A helical minibinder against a pathogenicity island protein

The target, a pathogenicity island protein or one domain of it, has the sequence: MQAVKEDYNLDEQAQRIGLITGISNEIYYCSISYLSTVYLEYIDNTWTAWRESYIPKLNKRTSYKVIATGSFELVLARLKNYLNYIKRSK

The 73-residue binder starts from the sequence: MSDDEIEELIRSVLNELGMSQEDRQHFMAIVKRAQRKNPELLQKFAKDVLEAKKKGKLKEIAEKFKEFKEEVQ

The predicted pose of the binder on its target:
């Protein structure tokens, strides 16, 4: 784990696990498949990692699932493990 | 318009504008954030996009997307 001052640059921490910045300090994302996206979002004073999928023909959401909630550090660690699991399982 | 209807409209228009998949995904992250933080702004944006789409004004739509993106962030 890097020094404490890297905690002020959430974009870099998210990028290290493969997330793309949507809006700095507010929402990060990455695609986990053609139709599925993971988000890491600041909601009501807490961080939530969640994912959703869409029906190809209708652009309708087929599922929504919370992966983890909590501090940025906790949720980022949980999300890193989740993303690594998905990559190894393919 | 519901959140799902707004997302469907925006995704359809992004495809019509020929945006790359990466740019579309980036824009949708901004939309997801706006749904939580500024739902009235998103509703107005969606209405304006729908009206411009009915008129076939692609340049107006692209300009509205740029303005919305800057206003959200």
């Amino acid at each position: 784990m890097q020094a404490v001052k890297e905690d002020y640059n959430l974009d870099e921490q998210a990028q290290r696990i493969g997330l793309i910045t949507g809006i700095s300090n507010e929402i990060y994302y990455c695609s986990i498949s053609y139709l599925s996206t993971v988000y890491l979002e600041y909601i009501d004073n807490t961080w939530t990692a969640w994912r959703e999928s869409y029906i190809p023909k209708l652009n309708k959401r087929t599922s929504y699932k919370v992966i983890a909630t909590g501090s940025f550090e906790l949720v980022l660690a949980r999300l890193k493990n989740y993303l690594n699991y998905i990559k190894r399982s393919k | 318009m519901s959140d799902d209807e707004i997302e469907e409209l925006i995704r359809s228009v992004l495809n019509e504008l020929g945006m790359s998949q990466e740019d579309r995904q980036h824009f949708m992250a901004i939309v997801k954030r706006a749904q939580r933080k500024n739902p009235e702004l998103l509703q107005k944006f969606a209405k304006d996009v729908l009206e411009a789409k009915k008129k076939g004004k692609l340049k107006e739509i692209a300009e509205k997307f740029k303005e919305f993106k800057e206003e959200v962030q």

All structures and outcomes here are computed predictions, and none comes from an assay.

The site lies mainly on the target's strands and mixes aromatic and aliphatic side chains with glutamates. From the binder's second helix, Q25 hydrogen-bonds to target S31, H26 and A29 lie against target Y29, and I30 meets target I23. Binder K32, R33, R36 and K37 form salt bridges among target E26, E41 and E52. From the first helix, E7 and R11 hydrogen-bond to target Y54. Each variant is made from the best design so far, the parent sequence, and compared with it.

The variant D4W+E8N+Q73F has much lower predicted affinity. In the parent sequence, binder D4 and E8 only graze target R61 and N59, while the terminal Q73 rests on target I23. The variant has no reliably modelled binding position, so the effects of the two new aromatic rings and the asparagine cannot be separated.

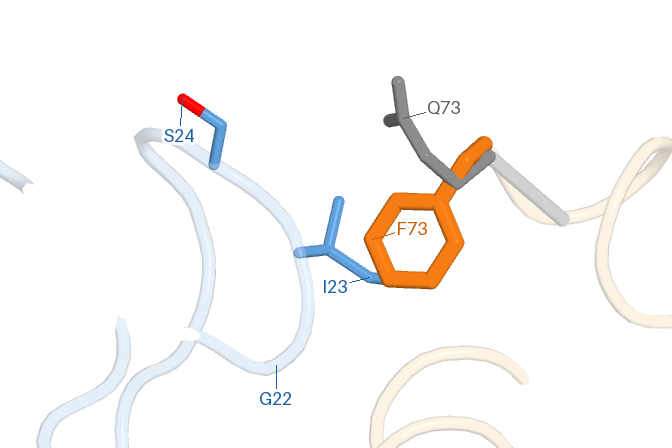
Q73F overlaid on the parent complex near target G22, I23 and S24, with the old side chain gray, the new one orange and target residues blue. The close-ups each come from a single predicted structure, whose polar contacts are dashed; the discussion ignores those that don't recur across predictions.

E8G leaves predicted affinity essentially unchanged. Glutamate and glycine both make only marginal contact with target N59, suggesting that this first-helix side chain contributes little here. The parent sequence keeps E8.

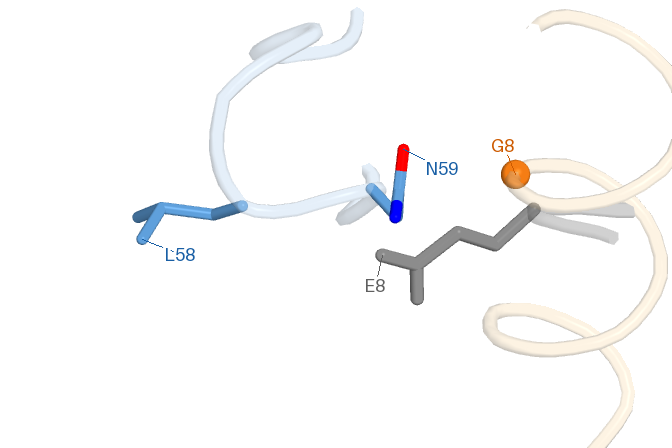
E8G beside target L58 and N59.

E7W is expected to reduce affinity sharply. Binder E7 sits near the like charge of target E52, but it also hydrogen-bonds to target Y54. Tryptophan removes the carboxylate and adds a large ring, and no dependable complex emerges. The added bulk or lost polar contact may outweigh any relief from repulsion.

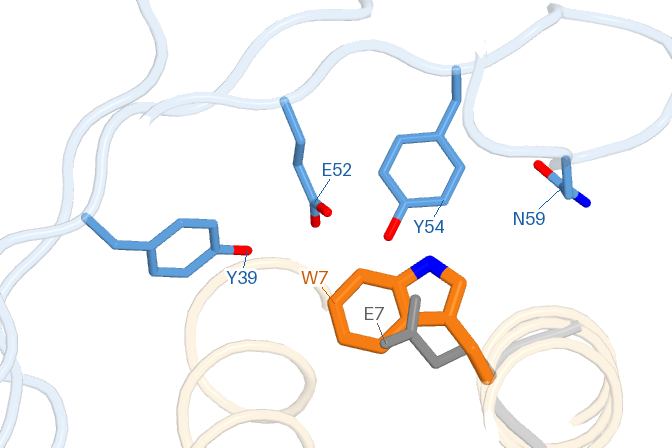
E7W overlaid on the parent complex, with target Y39, E52, Y54 and N59.

With R11S+I30W+Q73I, predicted affinity decreases greatly. Binder R11 hydrogen-bonds to target Y54 and lies along that ring and target N59, while binder I30 and Q73 share target I23. Serine may be too short and tryptophan too large for these places, but the variant's placement is uncertain and no single replacement can be blamed.

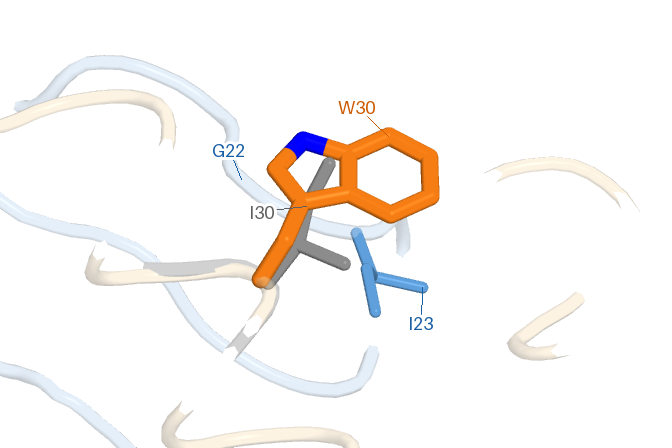
I30W superimposed on the parent complex beside target G22 and I23.

H26K+R33K+E71I also gives far lower predicted affinity. Binder H26 hydrogen-bonds to the backbone of target T21, and binder R33 pairs with target E26 and E41; E71, in the fourth helix, has no lasting target contact. The lysines lack histidine's ring and arginine's broad hydrogen-bonding head, but without a well-defined complex their contacts are unknown.

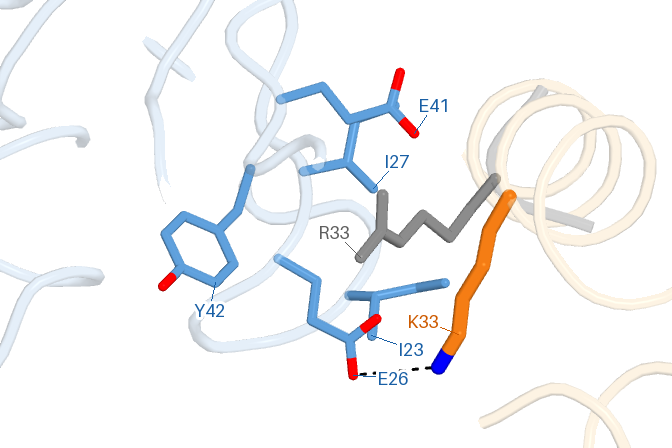
R33K among target I23, E26, I27, E41 and Y42.

For E7L+R11Y+A29T, predicted affinity is much lower. Both first-helix partners of target Y54 change, and the small alanine against target Y29 becomes a branched, polar threonine. Lost hydrogen bonds and crowding are plausible causes, although the binder cannot be placed well enough to distinguish them.

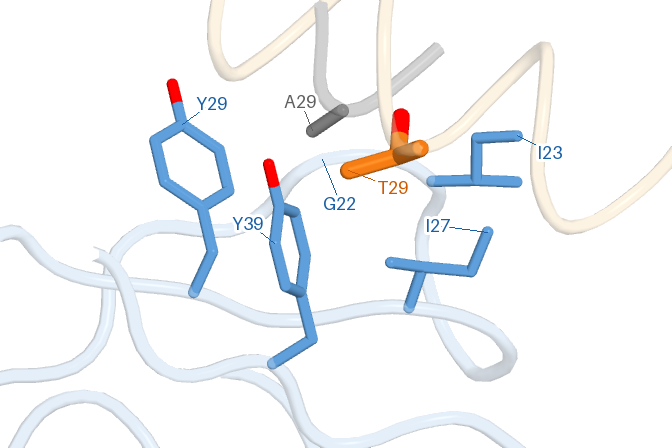
A29T with target G22, I23, I27, Y29 and Y39.

L14M is expected to enhance affinity. Neither leucine nor methionine at this first-helix position touches the target consistently, so direct contacts do not explain the gain. The more flexible methionine might adjust packing within the binder. This variant becomes the parent sequence.

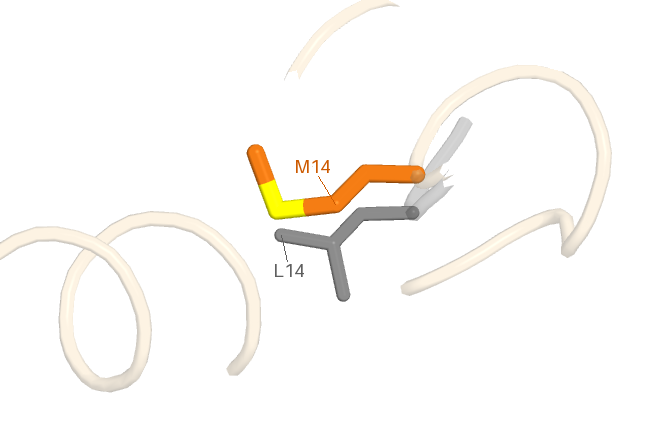
L14M, with no target residue near enough to be drawn.

Q21R makes no appreciable difference to predicted affinity. The second-helix glutamine has no steady partner, whereas arginine reaches Y34 in a target loop. An added contact evidently need not bring a net gain, and the replacement is not carried forward.

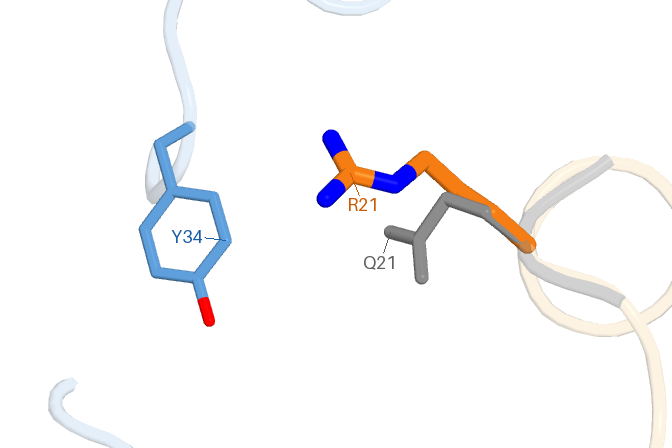
Q21R beside target Y34.

With R11L+H26S+Q73Y, predicted affinity decreases steeply. In the current parent sequence, binder R11, H26 and Q73 lie against target Y54, G22 and I23, respectively. The shorter leucine and serine could loosen two separate parts of the interface at once, though no trustworthy bound arrangement is available to confirm this.

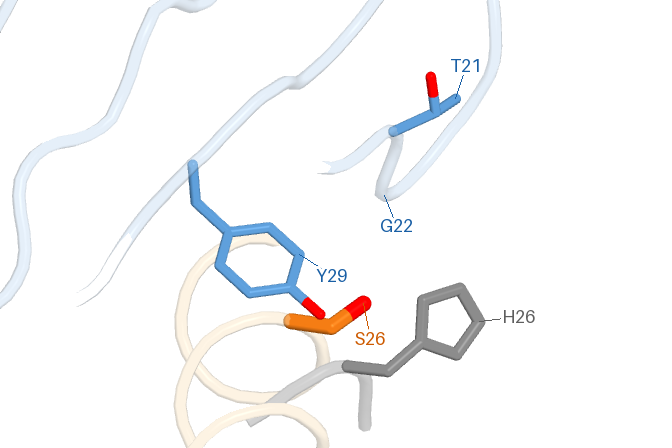
H26S near target T21, G22 and Y29.

R11Q+A29G+K32R is expected to reduce affinity greatly. Binder K32 runs across target Y39 and W50 and pairs with target E52, using both its hydrocarbon chain and its charge. Arginine keeps the charge but alters the shape, glycine removes the methyl group facing target Y29, and glutamine shortens the side chain on target Y54. Any of these may matter, as the variant's binding geometry is unresolved.

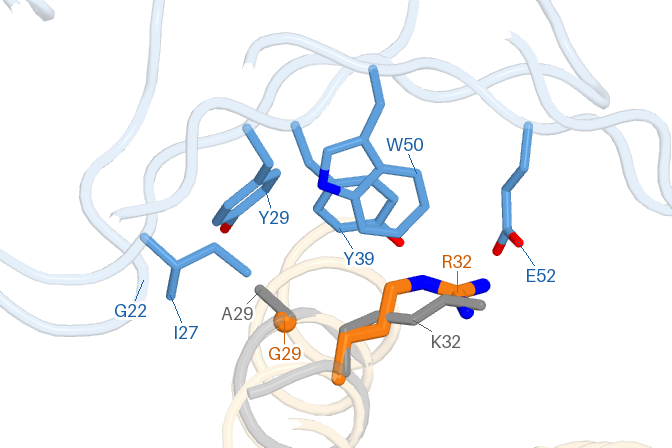
K32R and A29G overlaid on the parent complex, with target G22, I27, Y29, Y39, W50 and E52.

R11M alone lowers predicted affinity. Arginine lies against target Y54, whereas methionine loses that contact and merely brushes target N59. A long nonpolar chain thus appears to be an inadequate substitute, perhaps because arginine's flat, charged head suits a tyrosine ring.

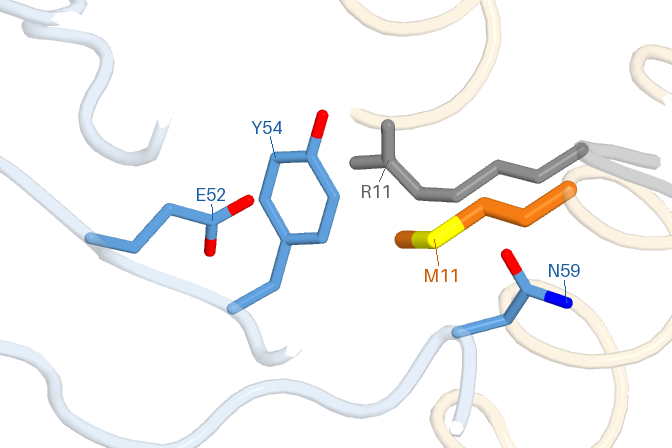
R11M with target E52, Y54 and N59.

For R33K on its own, predicted affinity is lower. Lysine retains the salt bridges to target E26 and E41, the hydrogen bond to the backbone of target Y42 and the packing against target I23, and it adds contact with target I27. These contacts do not account for the loss, but conserving the charge is evidently not enough.

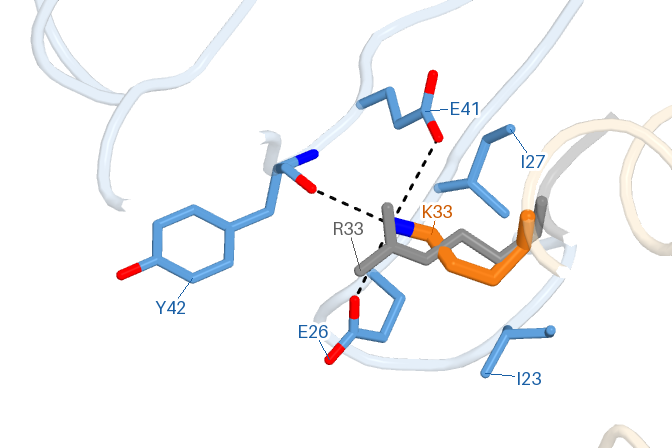
R33K surrounded by target I23, E26, I27, E41 and Y42.

With G18K+Q25L+R33V, predicted affinity increases. Binder L25 gives up glutamine's hydrogen bond to target S31, stays against target Y29 and adds target T37. Binder V33 gives up arginine's two salt bridges and its backbone hydrogen bond, and sits on target I23 and I27. Loop position 18 has no steady target contact before or after.

Polar groups must shed water to form an interface, so nonpolar packing may be the better bargain at these places. The first helix also gains contacts: D4 pairs with target R61, E8 meets target K60, and R11 regains its hydrogen bond to target Y54. Binder R36 loses its packing against target E41 but keeps the salt bridge. No one replacement can take the credit, and all three join L14M in the parent sequence.

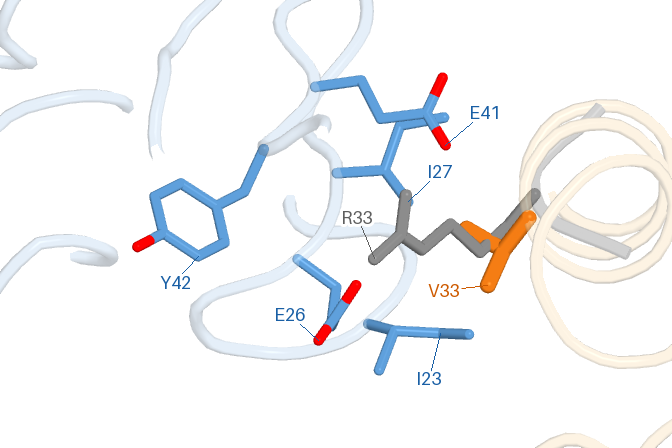
R33V with target I23, E26, I27, E41 and Y42.

V33L+R36K+Q73D has far lower predicted affinity. Binder L33 loses valine's contact with target I23 and lies against target E26, I27 and I43, while binder D73 scarcely reaches target I23. Binder K36 preserves the salt bridge to target E41, and binder A29 gains contact with target Y39. Poorer coverage of target I23 is a plausible cause, though the three effects are not separated.

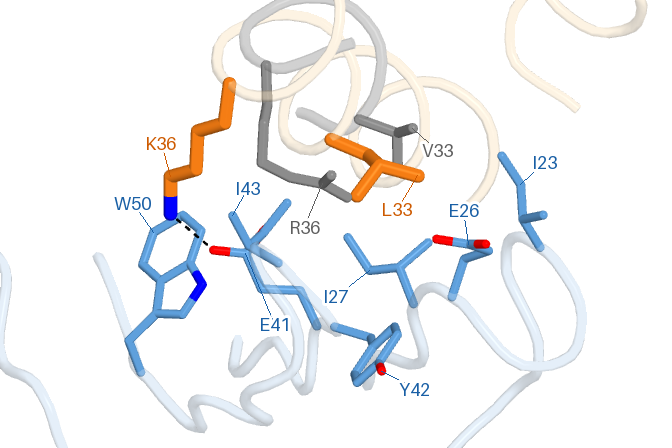
V33L and R36K with target I23, E26, I27, E41, Y42, I43 and W50.

E7W, made on the current parent sequence, again decreases predicted affinity sharply. Tryptophan removes the like-charge pairing with target E52 but finds no stable contact of its own, and the salt bridge from binder D4 to target R61 disappears. The large ring may disturb how the first helix sits.

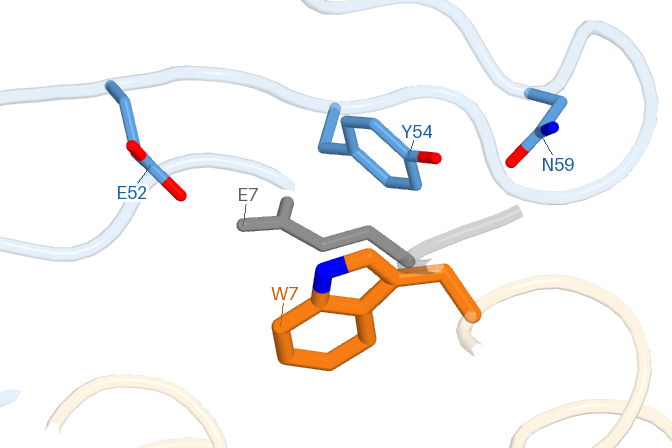
E7W near target E52, Y54 and N59.

S12E+L25K+V33K is expected to reduce affinity. Binder K25 hydrogen-bonds to target S31 and T37 and to the backbone of target S33 and S36. Binder K33 restores the salt bridges to target E26 and E41, while position 12 loses a faint contact with target N59. Further contacts appear, including a salt bridge from binder R11 to target E52. The richer polar network may fail to repay the cost of taking two lysines out of water, although the replacements are assessed only together.

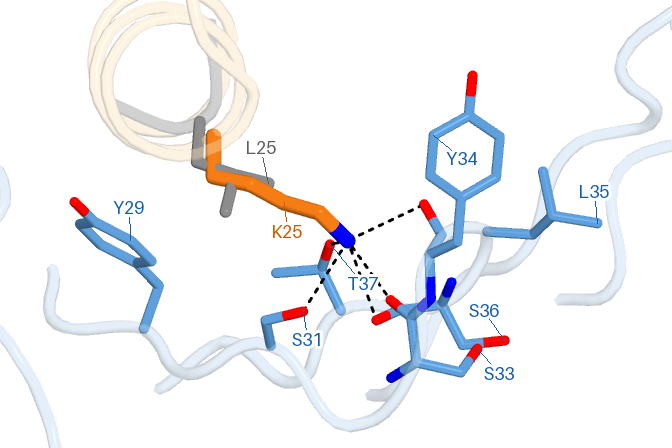
L25K among target Y29, S31, S33, Y34, L35, S36 and T37.

With I30V, predicted affinity stays about the same. Valine is one carbon smaller but still rests on target I23, which seems sufficient. Binder N15 gains a hydrogen bond to target N59, and binder H26 gains contacts with target G22 and Y29, without evident net benefit. The parent sequence keeps I30.

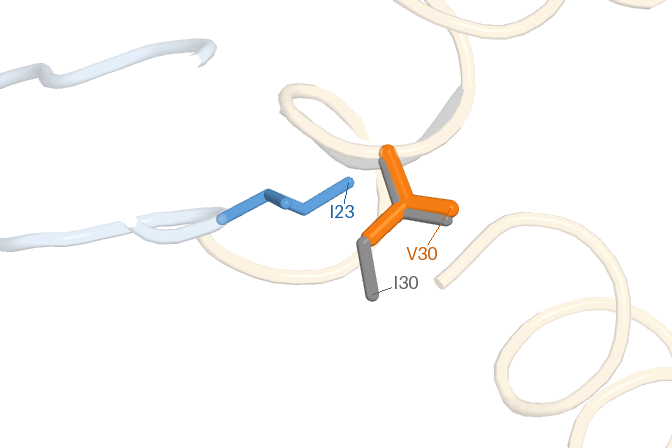
I30V beside target I23.

The best design overall is L14M+G18K+Q25L+R33V, with much higher predicted affinity than the starting binder. Its sequence is: MSDDEIEELIRSVMNELKMSQEDRLHFMAIVKVAQRKNPELLQKFAKDVLEAKKKGKLKEIAEKFKEFKEEVQ

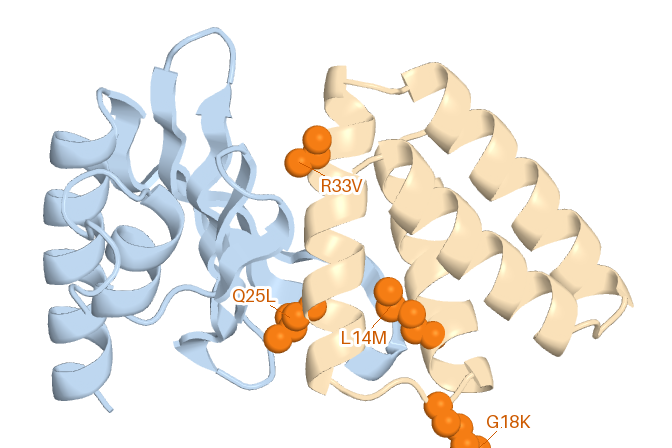
The whole final complex, with the target pale blue, the binder pale orange and the side chains that differ from the start as orange spheres.

Against this target, the predictions favor a helix that combines compact nonpolar packing with flanking positive charges. Binder L25 and A29 cover target Y29, and binder I30 and V33 cover target I23, with A29 and V33 also meeting target I27. Position 30 accepts isoleucine or valine; the support for L25 and V33 comes from combined replacements. Binder K32, R36 and K37 pair with target E52, E41 and E26, respectively, while binder H26 and Q73 rest on target G22 and I23, though none of these five is varied alone. On the first helix, the predictions favor arginine at position 11, against target Y54, and methionine at position 14, without steady target contact.

They disfavor tryptophan at binder position 7, methionine at 11 and lysine at 33, as well as the combinations that uncover target I23 or put lysines at both 25 and 33. In the middle of this site, the modelled preference is for well-fitting nonpolar side chains over additional hydrogen bonds and salt bridges.